Reshaping a nanobody against a Streptomyces Scr1 family regulator

The target is an Scr1 family TA system antitoxin-like transcriptional regulator from Streptomyces, possibly just one domain of it.

Target sequence: MPGIWIYASTLVPGPLQVPRYRMAVRAYPFAGESGHFEADLPRDIPAAFVLEESVLHHQVGDPDIMTAQISHLIGLLSVDSDISIAVIPLQSARSVGQLPREPFAIINGHKVLLPVASLPLEISHRDQVSRYSSAFFWLHQAALTGAAARRHLESLAGLQPALHTDRKT

Starting nanobody, numbered sequentially along the chain: QVQLQESGGGLVQAGGSLRLSCAASGNKFIFFIDGWYRQAPGKEREFVAAIKGEVSSPYADSVKGRFTISRDNAKNTVYLQMNSLKPEDTAVYYCASRLRDYWGQGTQVTVSS

Co-folded model of the target and the binder:
Amino acid sequence: MPGIWIYASTLVPGPLQVPRYRMAVRAYPFAGESGHFEADLPRDIPAAFVLEESVLHHQVGDPDIMTAQISHLIGLLSVDSDISIAVIPLQSARSVGQLPREPFAIINGHKVLLPVASLPLEISHRDQVSRYSSAFFWLHQAALTGAAARRHLESLAGLQPALHTDRKT
Amino acid sequence: QVQLQESGGGLVQAGGSLRLSCAASGNKFIFFIDGWYRQAPGKEREFVAAIKGEVSSPYADSVKGRFTISRDNAKNTVYLQMNSLKPEDTAVYYCASRLRDYWGQGTQVTVSS
């Protein structure tokens, strides 16, 4: 099945990064080993992301960068796009199959990428790809989606609803 | 915008069968895992079955061996074949698309003893 499925437990994955966040990550030595994916998304291929909430608590660069990064994710959740974003809250009740784990990407259901070395490790063995596919599915079951995910991100950023009106008493 | 429409629910006697359908408008439906969920009165919505492309479909333990999920790409429709129905299968059944980003309105399934 075509599609890119990414579980992120360390850093915002590359396809979701705003430019300032990306620049701040690239300033870090051994950026390819920091558990994120730098590849741009191919056009016309759907993408699904499961983000651990902890990813958004780690300050990359400065607080303004993190605010811009979280606002970007909220924006993606506020429109109908080819990108699915789900967020696992820090305090989610988890079954054994939903425990936090290493970041990974599944490419077109046939290949797993692990960003744990200076070059991503690739796994194409059918049984291992199937294990990662199941892990992604059950991790996603622990996540908030749609409007719930958007509201959760708004709460994390400390953002007020966008409807600020001048209502002085 | 993806719109989902469930159909095929109804009243059936224990041991009977039903086939639920979920028709999607908009092409986004077919690029992600499609699934069925159910919610009985007073309970939380629970997972029933999903399609993950060419790999085997996951099922909830309570329905494994009795329910089969399938897809017709030409009709842009996902099916749930429910056999050997039991009273505990009574619930509103929802289809979901794009990893639970989109939901249908649900269809009632009632299994009488």
């Amino acid at each position: 099945m075509p599609g890119i499925w990414i579980y992120a437990s360390t850093l915002v994955p590359g396809p979701l990064q705003v430019p300032r966040y990306r620049m701040a990550v690239r300033a870090y030595p051994f950026a390819g080993e920091s558990g994120h994916f730098e590849a741009d998304l191919p056009r016309d291929i759907p993408a699904a992301f499961v983000l651990e909430e902890s990813v958004l608590h780690h300050q990359v660069g400065d607080p303004d960068i993190m605010t811009a990064q979280i606002s970007h994710l909220i924006g993606l959740l506020s429109v109908d796009s080819d990108i699915s974003i789900a967020v696992i809250p820090l305090q989610s009740a988890r079954s054994v199959g939903q425990l936090p784990r290493e970041p990974f990407a599944i490419i077109n259901g046939h290949k797993v990428l692990l960003p744990v070395a200076s070059l991503p490790l690739e796994i194409s063995h059918r049984d291992q790809v199937s294990r990662y596919s199941s892990a992604f599915f059950w991790l996603h079951q622990a996540a908030l989606t749609g409007a719930a995910a958007r509201r959760h991100l708004e709460s994390l950023a400390g953002l007020q609803p966008a409807l600020h009106t001048d209502r002085k008493t | 915008q993806v719109q989902l429409q469930e159909s095929g629910g109804g009243l059936v006697q224990a041991g009977g069968s039903l086939r639920l359908s979920c028709a999607a408008s908009g092409n986004k439906f077919i690029f992600f895992i499609d699934g069925w969920y159910r919610q009985a009165p007073g309970k939380e919505r629970e997972f029933v079955a999903a399609i993950k492309g060419e790999v085997s479909s996951p099922y909830a333990d309570s329905v494994k061996g009795r329910f089969t999920i399938s897809r017709d790409n030409a009709k842009n429709t996902v099916y749930l074949q429910m056999n050997s129905l039991k009273p505990e299968d009574t619930a509103v059944y929802y289809c979901a698309s794009r990893l639970r980003d989109y939901w249908g309105q649900g269809t009632q399934v009632t299994v009488s003893s």

All structures and binding effects here are computed, not measured.

The first mutant is K52R+R98E. In the nanobody's CDR2, K52 only grazes the target's S134, while R98 in CDR3 hydrogen bonds to the backbone of target S81 and I83 and rests against S84. The result is a large predicted loss, with no reliable binding arrangement. Glutamate cannot donate hydrogen bonds to backbone carbonyls and would bring negative charge near the target's D80 and D82, a plausible problem, though K52R may contribute.

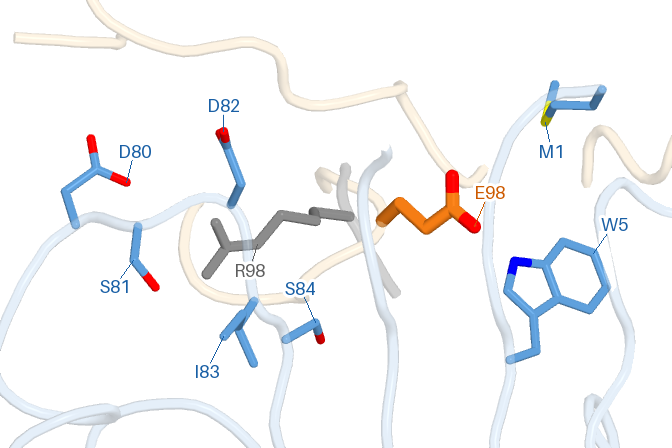
R98E laid onto the starting pose near target D80 to S84, with the old side chain gray, the new one orange and target residues blue. Dashes in these pictures mark polar contacts in a single prediction; the text counts only contacts that most of the models share.

L99I+Y102R changes CDR3, where L99 lies against the target's F136 and H140 and Y102 hydrogen bonds to its D80. This mutant scores far below the start, and its placement is uncertain. Arginine might seem a natural partner for an aspartate, but its reach differs from tyrosine's, and isoleucine branches closer to the backbone than leucine. Either could spoil the fit.

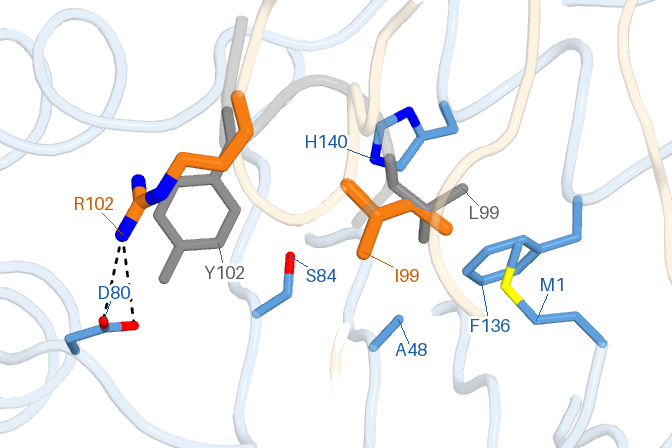
L99I+Y102R with target D80, F136 and H140.

E54Y+R100Y pairs a CDR2 residue that has no lasting contact with a well-connected one in CDR3: R100 hydrogen bonds to the backbone of target H140 and A143 and also holds T145. The mutant is expected to be a much weaker binder, and no dependable complex emerges. Tyrosine probably cannot reproduce arginine's flexible reach and spread of hydrogen bond donors, although the swaps are not separated.

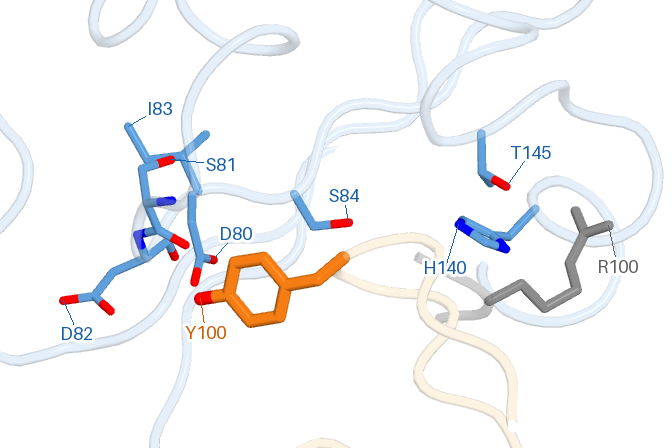
R100Y laid onto the starting pose, with target D80 to S84, H140 and T145.

G53V+R100F replaces the same arginine along with a CDR2 glycine that brushes the target's M1. It comes out far behind in the prediction, without a trustworthy pose. A phenyl ring offers no hydrogen bond donors, and valine restricts the backbone more than glycine, so both swaps are suspects.

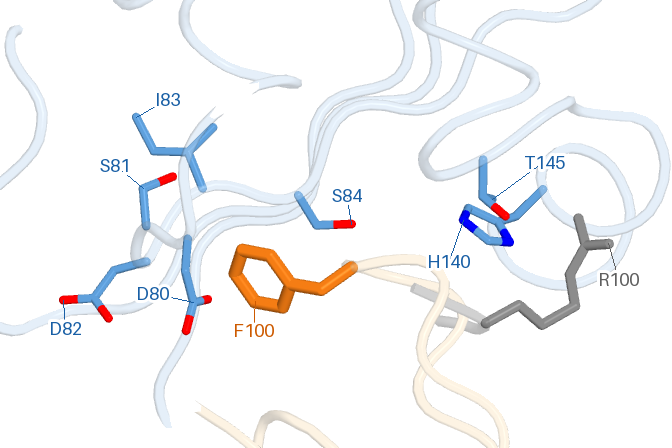
R100F laid onto the starting pose, with target D80 to S84, H140 and T145.

In L99F+D101N, the leucine beside target F136 and H140 becomes aromatic, and the CDR3 aspartate that hydrogen bonds to target S84 becomes an amide. The pair is predicted to destabilize the complex severely, leaving no clear docking position. Both swaps look mild, and the contacts do not tell us whether ring fit or lost charge is responsible.

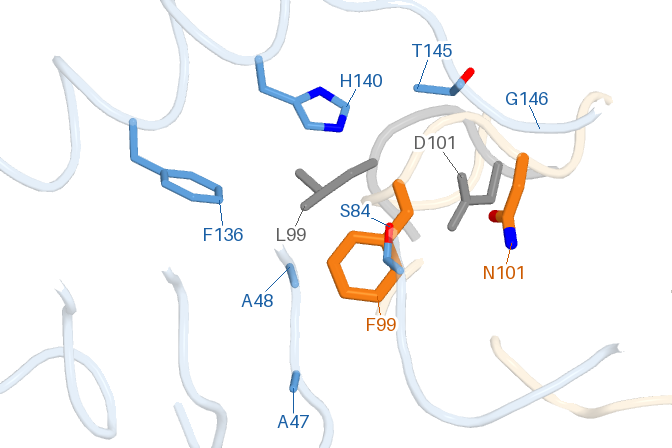
L99F+D101N laid onto the starting pose, with target S84, F136 and H140.

E54V changes only the CDR2 glutamate that has no steady partner. It scores below the start. The valine skims the target's R126, and the nanobody's L99 picks up target W5, so the contacts do not explain the drop. Perhaps a charged side chain suits this spot better than a hydrophobic one with little to lean on.

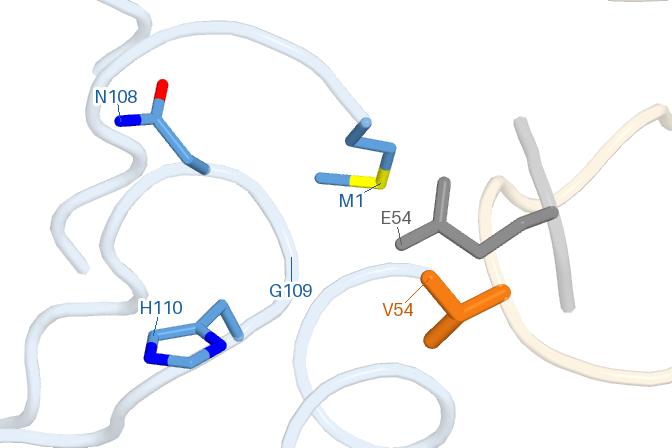
E54V with target M1, N108, G109 and H110.

F31G+R100T removes a CDR1 ring that sits against the target's P46 and shortens the arginine that reaches its H140 and A143. The predicted loss is large, and the nanobody has no convincing placement. Glycine leaves no side chain to cover the proline and threonine is far shorter than arginine, so two separate parts of the interface probably suffer.

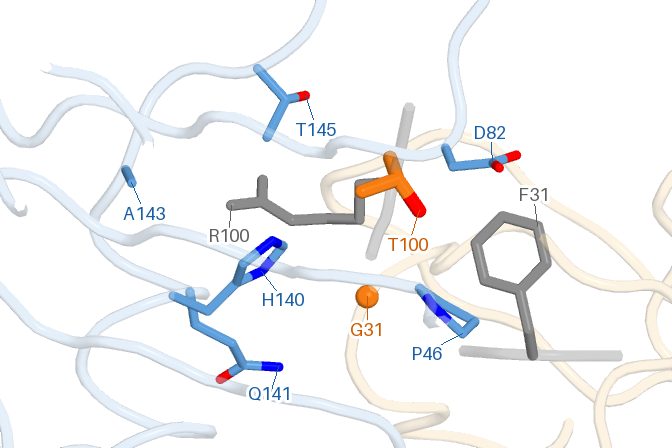
F31G+R100T with target P46, H140, A143 and T145.

F32Y+R98Q alters a CDR1 ring nestled against target P46, A47, A48 and S84, plus the arginine bonded to the backbone of target S81 and I83. The prediction puts it far behind, with the binding mode unresolved. The added hydroxyl may fit poorly on that mostly nonpolar patch, while glutamine lacks arginine's length and charge.

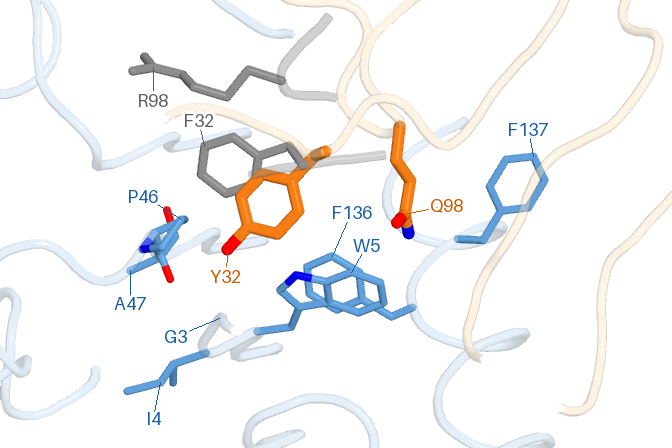
F32Y+R98Q with target W5, P46, A47, F136 and F137.

K52L swaps only the CDR2 lysine that grazes target S134. This one is expected to be a stronger binder and becomes the working design. L52 settles against the target's W5 and F137, and the nanobody's L99 also reaches W5, although its F32 leaves target P46. Leucine likely suits these aromatic neighbors because it buries their surfaces without bringing an unpaired charge along.

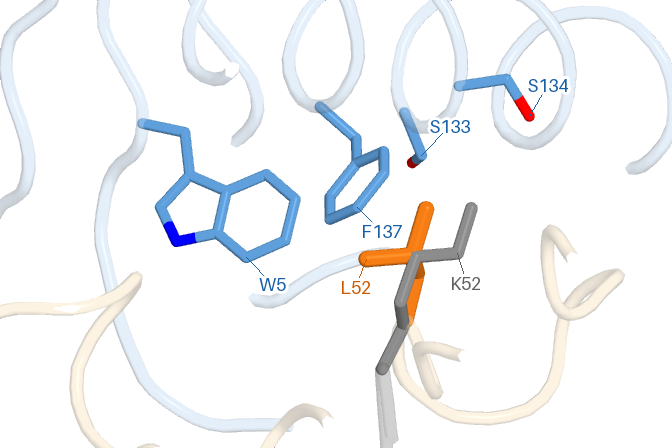
K52L with target W5, S133, S134 and F137.

On that background, A50W+D101G enlarges a CDR2 alanine touching target F137 and removes the aspartate bonded to target S84. It scores far below the working design. W50 reaches the target's F137 and W138, but G101 holds nothing and the nanobody shifts. Its framework Y37 loses a hydrogen bond to target Q141, and its F47 and P58 come off F137. Tryptophan may be crowding out its neighbors, with the missing aspartate adding to the cost.

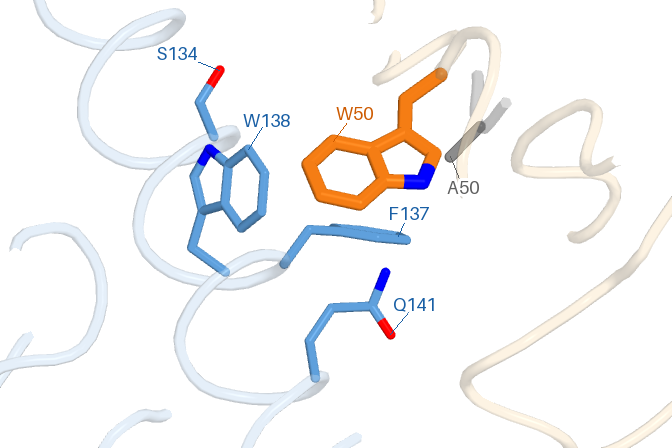
A50W with target S134, F137, W138 and Q141.

A50K+R98T changes the same alanine on target F137 and the arginine that bonds to the backbone of target S81 and I83. The complex is predicted to be strongly destabilized, and its geometry cannot be trusted. Lysine would put bulk and charge against an aromatic surface, and threonine is probably too short to stand in for arginine.

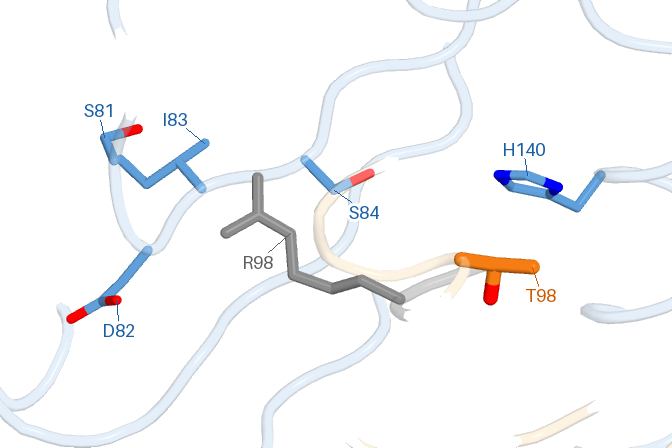
R98T laid onto the working design's pose, with target S81 to S84 and H140.

P58F replaces a CDR2 proline lying against the target's F137 and W138. It scores about level with the working design, so the proline stays. F58 keeps those partners and adds target S134, but the nanobody's V55 loses target S130 and its L99 loses target W5. The extra contact seems to be offset elsewhere.

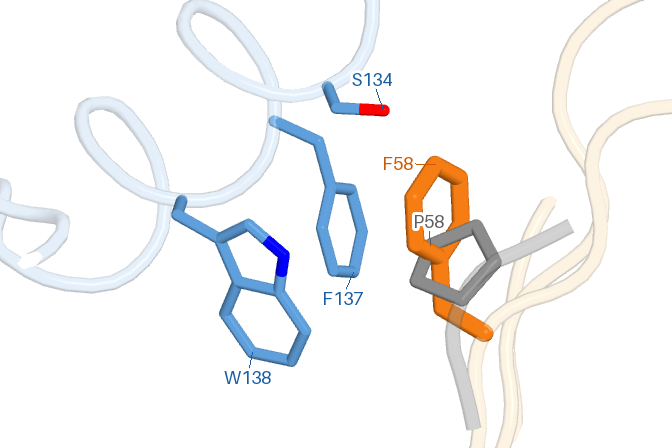
P58F with target S134, F137 and W138.

G53P+L99Q changes the glycine near target M1 and the leucine that now touches target W5, F136 and H140. The outcome is a predicted loss. P53 meets the target's W5, while Q99 leaves W5 and F136, keeps H140 and gains A48 and S84. The pose moves, with the nanobody's R98 taking over the bonds to target H140 and A143 from R100. A polar side chain may anchor CDR3 poorly among aromatics, though proline could also reshape CDR2.

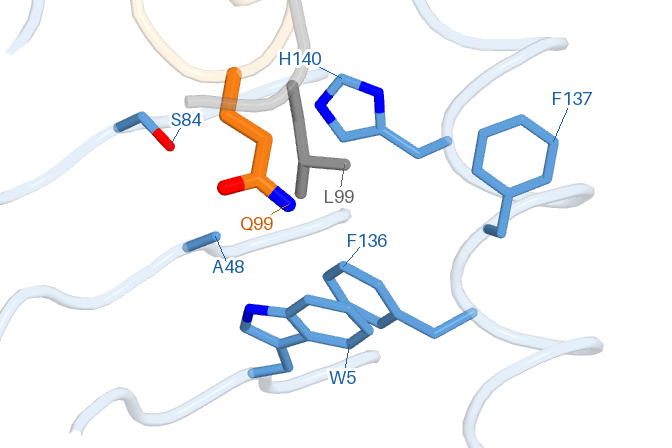
L99Q with target W5, A48, S84, F136 and H140.

G53I+R98Q again alters the glycine by target M1, this time with the arginine bonded to target S81 and I83. It comes out behind in the prediction. I53 gains contact with the target's M1 and G109, but Q98 only brushes S81 and S84. The vanished backbone hydrogen bonds are a likely cause, though isoleucine's own effect is unknown.

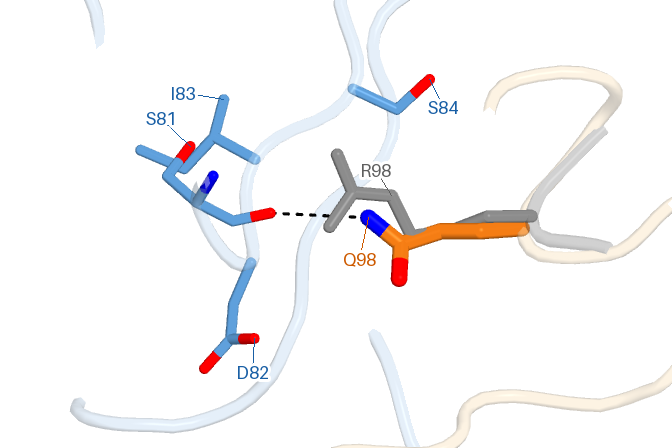
R98Q with target S81, D82, I83 and S84.

L99P+R100Q swaps adjacent CDR3 residues, the leucine against target W5, F136 and H140 and the arginine holding target H140, A143 and T145. A much weaker binder is expected. The nanobody repositions, leaving P99 by the target's A48 and S84 and Q100 loosely beside S81 to S84. Neither holds H140 any longer, which suggests that the loop has lost its grip on that helix.

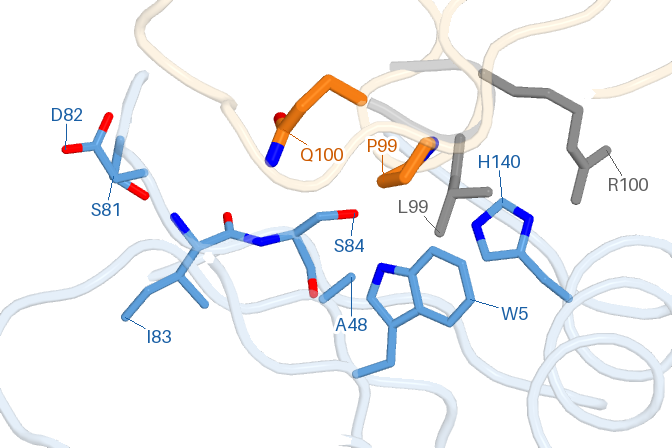
L99P+R100Q with target W5, A48, S81 to S84 and H140.

S56T+L99W changes a CDR2 serine that skims target S130 and S134, together with the leucine against target W5, F136 and H140. The pair is predicted to stabilize the complex, and both swaps join the working design. T56 hydrogen bonds to the target's S130 and rests on S134. W99 keeps leucine's partners and adds A48 and F137, while the nanobody's R98 gains a salt bridge to target D80. The broad indole plausibly fills this hydrophobic site better, but T56 may share the credit. Since phenylalanine here was part of a large predicted loss, an aromatic ring is no guarantee.

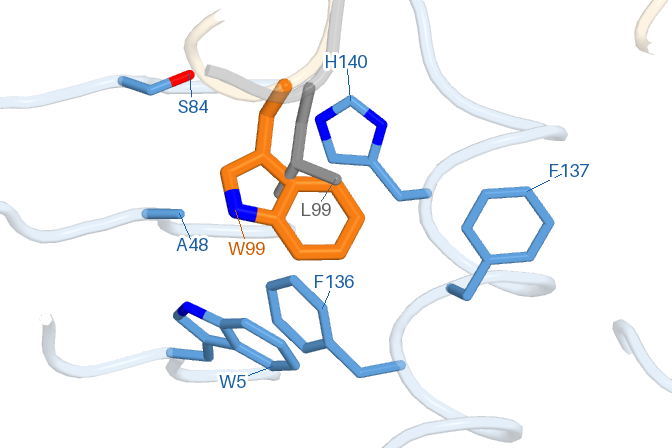
L99W with target W5, A48, F136, F137 and H140.

L52F+R98Y puts rings in place of the leucine on target F137 and the arginine engaging target D80 and S81. This mutant falls far behind in the prediction. F52 touches the target's S133 and F137, but Y98 hardly reaches S84, and the shifted pose breaks the hydrogen bonds from nanobody T56 to target S130 and from R100 to target H140. Losing the arginine is a likely contributor, and the larger residue at 52 may also push the nanobody aside.

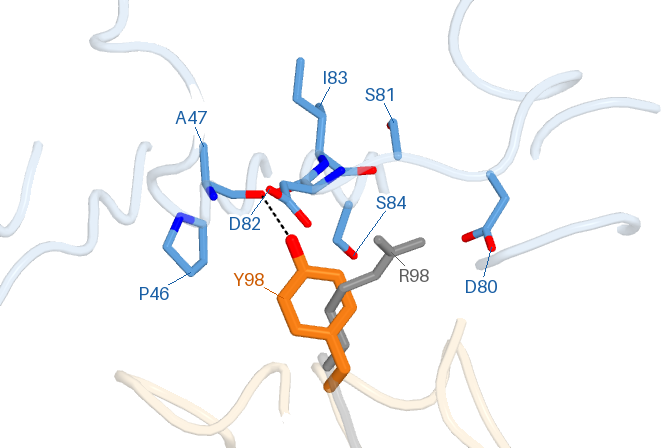
R98Y with target P46, A47 and D80 to S84.

I30R+F32G changes CDR1, where I30 lies against the target's D82 and F32 now touches its M1. It scores above the working design, and both swaps are kept. R30 forms salt bridges with target D44 and D82, hydrogen bonds to the D44 backbone and lies along P46. G32 has no steady contact, but the nanobody's F31 now covers target P46 and A47, and its Q1 bonds to target D80, while R98 gives up its salt bridge. Arginine suits this acidic patch, and glycine may let the loop settle, though neither was tested alone.

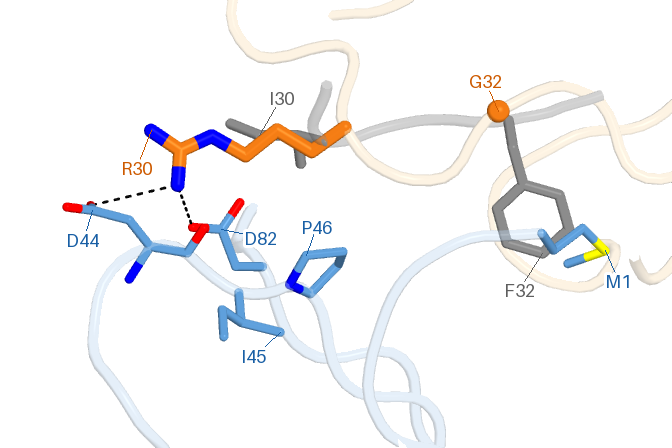
I30R+F32G with target M1, D44, P46 and D82.

The best design overall carries I30R+F32G+K52L+S56T+L99W. It is expected to be a much stronger binder than the start, and its interface is modelled with confidence.

Final sequence: QVQLQESGGGLVQAGGSLRLSCAASGNKFRFGIDGWYRQAPGKEREFVAAILGEVTSPYADSVKGRFTISRDNAKNTVYLQMNSLKPEDTAVYYCASRWRDYWGQGTQVTVSS

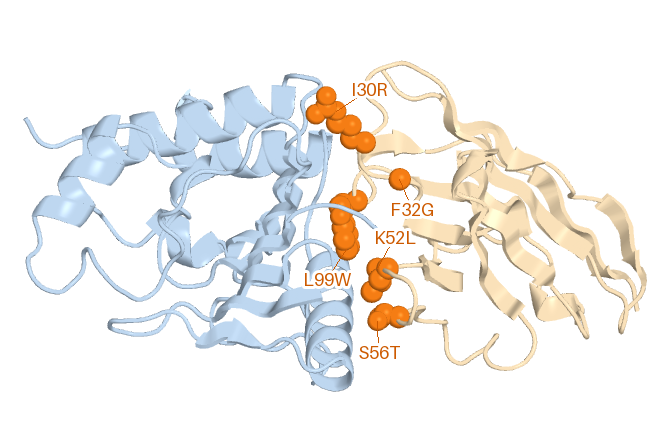
The final complex, with the target pale blue, the nanobody pale orange and the side chains that differ from the start as orange spheres.

The predictions favor hydrophobic cover for the target's W5, F136, F137 and W138. On the nanobody, that means leucine at 52, the only gain traced to a single swap, and tryptophan at 99, supported by F47, a small A50 and proline or phenylalanine at 58. They also favor a ring at nanobody position 31, over target P46 and A47, with glycine at 32 alongside arginine at 30.

Around that core, the predictions favor polar partners. Nanobody R30 meets the acidic D44 and D82 of the target, R98 bonds to the backbone of its S81 and I83, and R100 to that of its H140 and A143. Nanobody Y37, T56, D101 and Y102 supply hydrogen bonds to target Q141, S130, S84 and D80, respectively.

The modelled losses argue against valine at nanobody position 54. They also argue against replacing R98, R100 or D101, adding bulk at 50, replacing G53, or putting glutamine or proline at 99, although these warnings all come from paired swaps and are less certain for any one position.